# Shaping a minibinder against a Mesorhizobium oxidoreductase

Target, an SDR family NAD(P)-dependent oxidoreductase from Mesorhizobium, possibly a single domain: MPYRDGTSSLSKFDLTGKTALVTGGARGIGLQIALTLQEAGAEIILTDADGVGLADVADRFPVKPQVYQLDVTASQSIRDLAGKIGSCPDILVNNAGVSRA

Starting 93-residue minibinder: SDEEYEKLREKNRRQFKGMVDAFYEMVGEGKNIIIISVFVFEYIIYPDFYLWNDEEFKEVSEDELKGLDDEIREKIIILYIILKELIEKLENQ

The site centres on target strand I91–N94, which pairs with binder strand 1. On one side, binder helix 1 covers target V72, I78–C88 and V98. On the other, binder helix 3 meets target F13 and I29–T36. The end of strand 1 follows the target's terminal loop, S99–A101.

Every structure and binding outcome here comes from computation, with nothing measured. Each design carries binder mutations and is compared with the parent sequence, the best so far, which it replaces only if it comes out ahead.

## The flanking helices and the target's terminal loop

Consider A22L/I82V. Relative to the parent sequence, predicted affinity is lowered. In helix 1, L22 touches target I78 just as alanine does. In helix 3, valine keeps target T36 but loses target L10 and F13, suggesting that it is too short for this largely nonpolar patch.

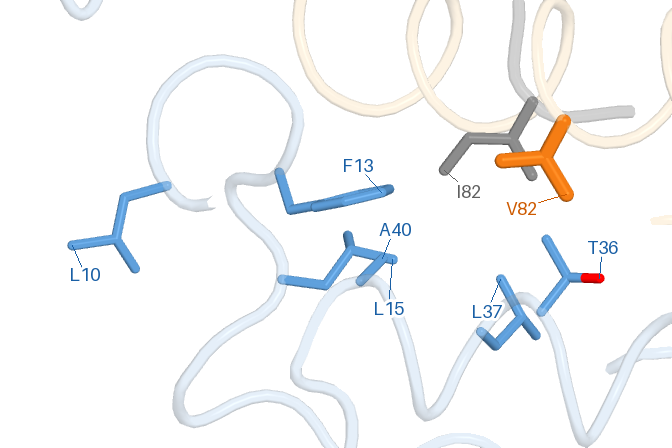
I82V near target L10, F13 and T36, with the old side chain gray, the new one orange and target residues blue. Dashes in these pictures mark polar contacts in a single prediction; the discussion ignores those that don't recur across predictions.

If N12D/F16Y is tested, it should come out far behind the parent sequence. Both mutations lie in helix 1. N12 rests against target G97 and V98 and hydrogen-bonds to the V98 backbone, whereas D12 bonds to target N94 instead. Aspartate lacks asparagine's amide donor, which may explain the switch. Y16 retains contact with target N94.

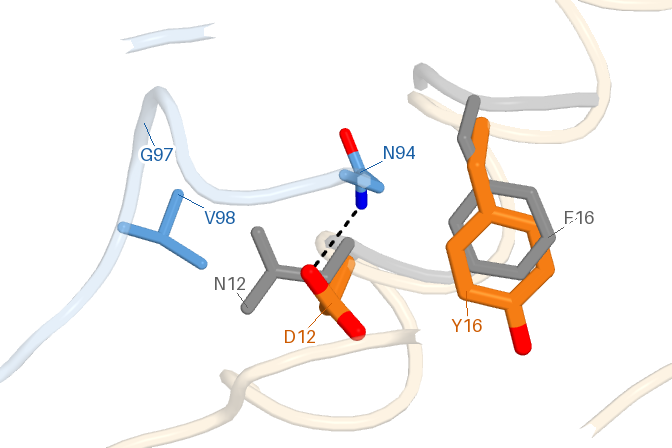
N12D/F16Y near target N94, G97 and V98.

For the E42M/L90E variant, predicted affinity declines sharply. Position 42, just beyond strand 1, loses its backbone hydrogen bond with target R100, and binder N12 and V40 also lose their bonds to that loop. In helix 3, E90 brings a charge near nonpolar target I29 while making little contact.

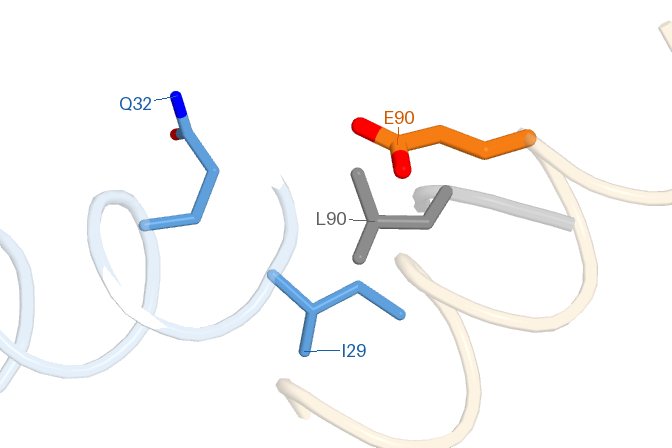
L90E near target I29 and Q32.

Consider F16Y/Y24R/E42M. Predicted affinity is greatly lowered. Y16 still meets target N94, but R24 in helix 1 gives up tyrosine's contact with target C88. M42 again leaves target R100. Glutamate's charge may help position this arginine-bearing loop, although its listed bond uses only backbone atoms.

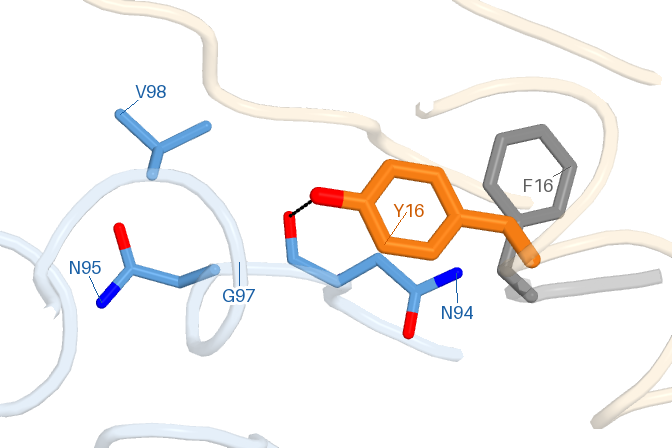
F16Y near target N94, N95, G97 and V98.

If L8Y/V20F/I35A is tested, it should trail the parent sequence. In helix 1, Y8 adds target R100 to its contact with target V98, and F20 reaches target L92. On strand 1, however, A35 nearly loses that same leucine. Added bulk nearby may be a poor substitute for isoleucine's fit.

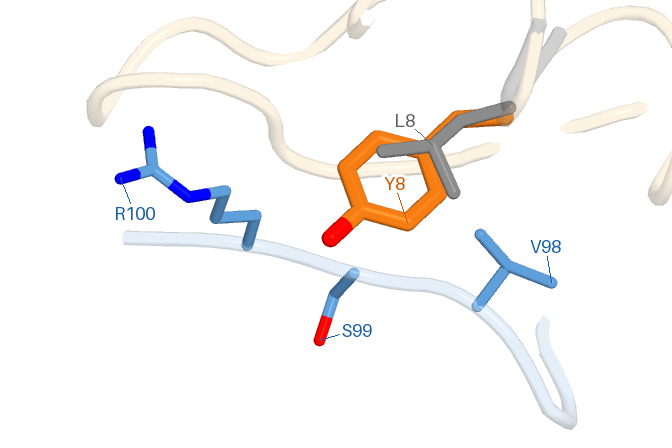
L8Y near target V98, S99 and R100.

For the F41T/E42I variant, modelled affinity declines steeply. F41, at the end of strand 1, lies against target R100, and E42 bonds to its backbone. Neither replacement holds on to the target. Losing an aromatic face beside arginine could compound the change at position 42.

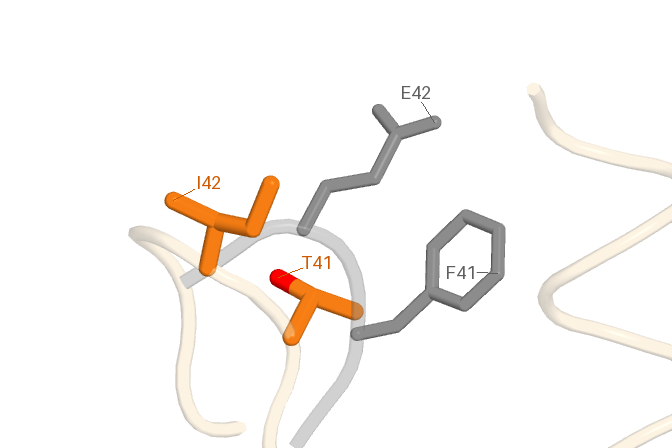
F41T/E42I, with the old binder overlaid on the new pose and no target residue near enough to draw.

## The paired strand and its surroundings

Consider Q15R/I34F/L79M. Predicted affinity is lowered. In helix 1, R15 keeps target V72 and adds target T73, while F34 preserves the strand pairing with target D90 and L92. In helix 3, M79 trades target I91 for L37, perhaps weakening the nonpolar support beside the paired strands.

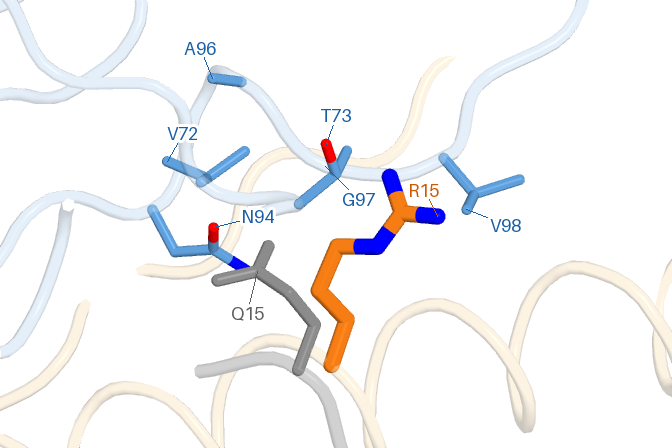
Q15R near target V72, T73 and N94.

If V38P/I78L is tested, it should fall behind the parent sequence. P38 touches target N95 but loses valine's backbone bond with target N94. Proline has no amide hydrogen and generally suits strand pairing poorly. In helix 3, L78 shifts from target F13 to D14 and L15.

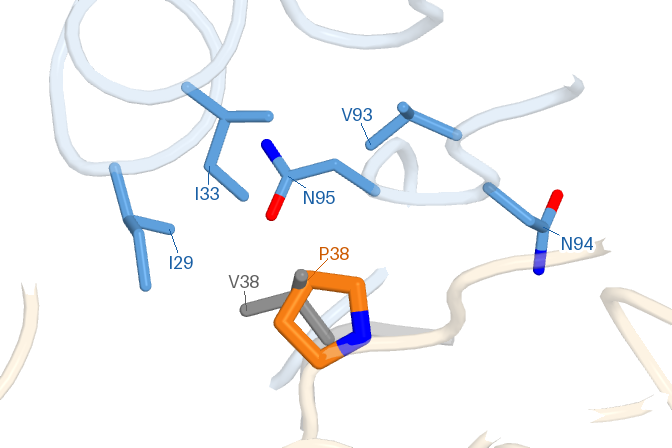
V38P near target V93, N94 and N95.

For the L8N/E85R variant, computed affinity declines. Small, polar N8 loses leucine's contact with target V98, and binder K11 and N12 loosen their hold there too. In helix 3, E85 only grazes target S9 and R85 makes no lasting contact, so position 8 seems the likelier cause.

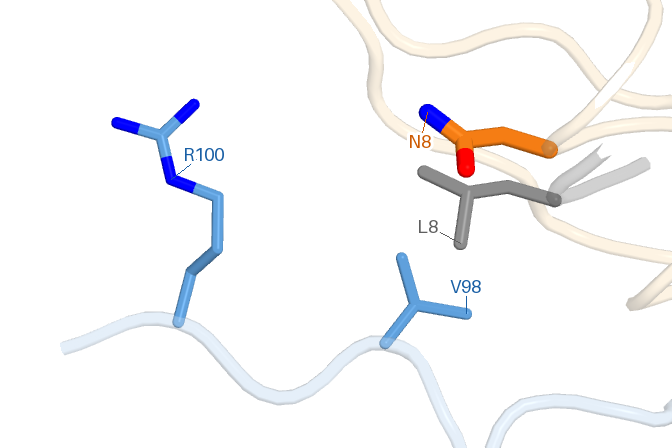
L8N near target V98 and R100.

Consider K11W/N32E/S37A. Predicted affinity is lowered. Lysine's flexible chain lies against target V98, but the rigid tryptophan finds no stable partner, and binder Q15 loses target V72. Strand positions 32 and 37 remain marginal to target D90 and N94, respectively.

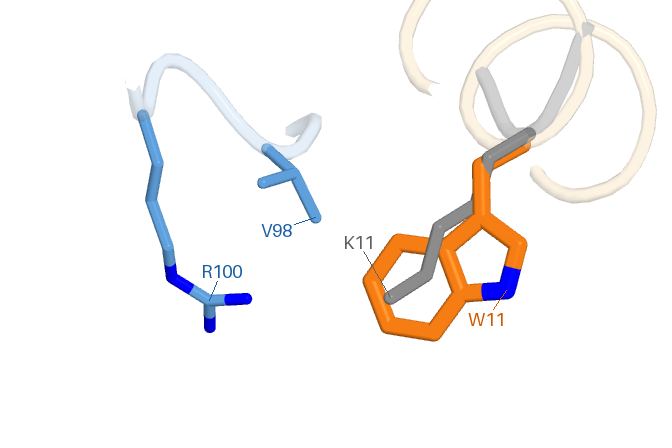
K11W near target V98 and R100.

If Q15A/E42Q/L79K is tested, it should finish far behind the parent sequence. A15 still touches target V72, but charged K79 abandons nonpolar target I91. Q42 loses the bond with target R100 despite resembling glutamate in shape. Every replacement of E42 accompanies a large predicted loss, though none is tested alone.

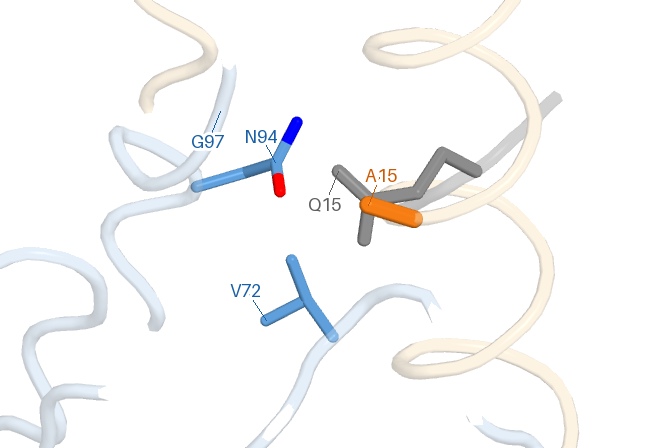
Q15A near target V72, N94 and G97.

## The helix faces and the strand between them

For the K11E/I82L variant, predicted affinity improves, and this design becomes the parent sequence. E11 keeps target V98, and its negative charge may suit nearby target R100, although no salt bridge appears. L82 loses target L10 but, unlike valine, retains both target F13 and T36. Binder V38 and I78 also gain target I33 and L15, respectively.

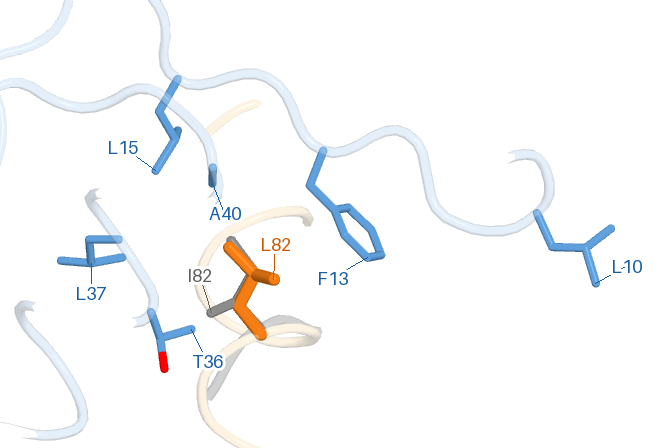
I82L near target F13, L15 and T36.

Consider M26I/V40E/L90Y. Predicted affinity is raised, and all three mutations are carried forward. I26 in helix 1 keeps target A82, and E40 preserves the backbone bonds with target S99 and R100. Where leucine only brushes the target, Y90 settles against target G28 and I29. Its broad ring plausibly extends the interface, but its contribution is not isolated.

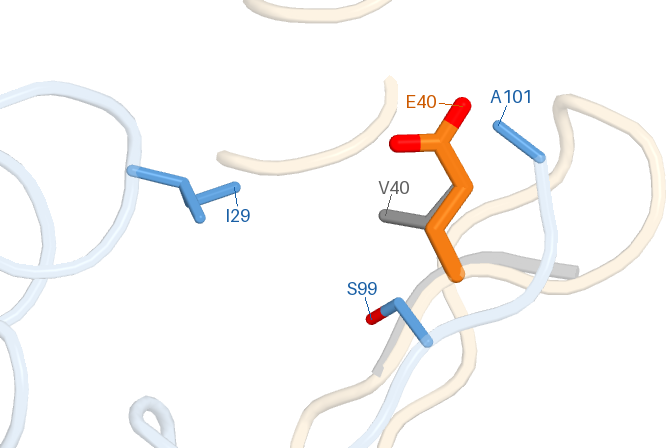
V40E near target I29, S99 and A101.

If E11P/I36V is tested, it should come out far behind the parent sequence. V36 keeps isoleucine's strand bonds with target L92 and N94 and its contact with target V93. Position 11 is peripheral to target V98 before and after, but binder L8 and N12 lose their packing against that valine, suggesting that proline distorts helix 1.

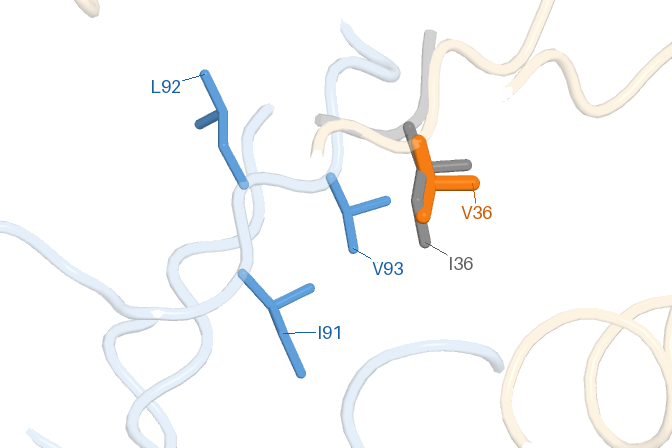
I36V near target I91, L92 and V93.

For the I36V/V38Y variant, predicted affinity declines sharply. V36 again keeps its contacts. Y38 retains target I33 and the bond with target N94 but exchanges target N95 for V93, while binder N12 loses its bond to target V98. The ring may crowd the strand. Both I36V designs fare badly, so the shorter side chain is also suspect, though its contacts do not show why.

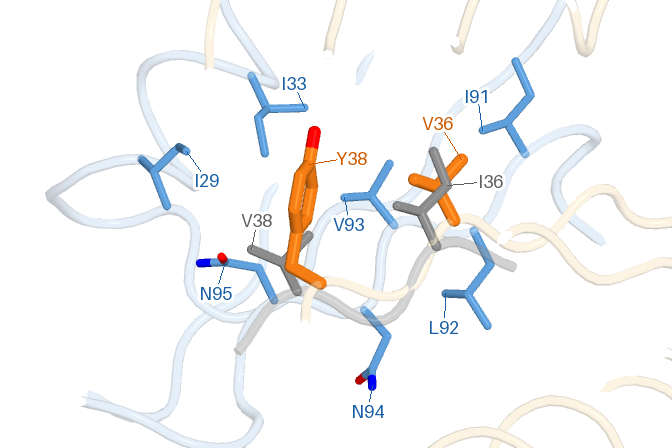
I36V/V38Y near target I33, L92, V93, N94 and N95.

Consider F16A/G18K. Predicted affinity is raised, and both helix 1 mutations are kept. A16 still touches target N94, so a ring appears unnecessary there. Binder K18 reaches target I78, which glycine does not, and binder Q15 gains a bond to the target V72 backbone. Both new residues also favor helices, which may stabilize this face.

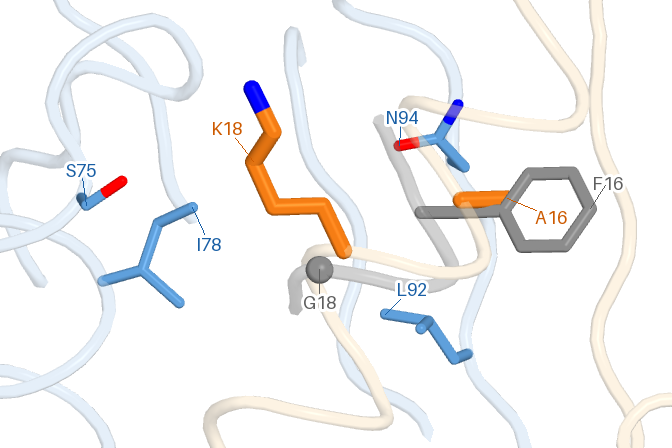
F16A/G18K near target S75, I78, L92 and N94.

## The interface as a whole

The best design combines K11E/F16A/G18K/M26I/V40E/I82L/L90Y. It is predicted to bind far better than the start, with a confidently modelled interface.

Final sequence: SDEEYEKLREENRRQAKKMVDAFYEIVGEGKNIIIISVFEFEYIIYPDFYLWNDEEFKEVSEDELKGLDDEIREKIIILYILLKELIEKYENQ

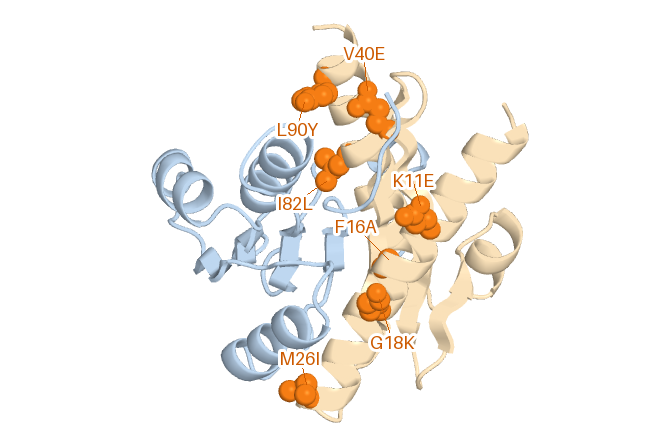
The final complex, with the target pale blue, the binder pale orange and side chains that differ from the start as orange spheres.

Because the mutations come in groups, individual preferences remain inferences. The predictions favor a binder strand whose positions 34, 36 and 38 pair with target D90, L92 and N94, with I35, I36 and V38 providing branched nonpolar side chains. They also favor holding the target's V98–R100 loop through binder L8, the N12 amide, the F41 ring and acidic residues at 40 and 42.

On helix 1, the favored design has alanine at 16, a long side chain at 18, and nonpolar M19, F23 and I26 over the surface around target I78, A82 and L92. On helix 3, it has leucines at 79 and 82 against target I91 and F13, and tyrosine at 90 against target G28 and I29.

The predictions argue against replacing binder E42, proline at 11 or 38, tyrosine at 16 or 38, shortening 35, 36 or 82, and charge at 79 or 90.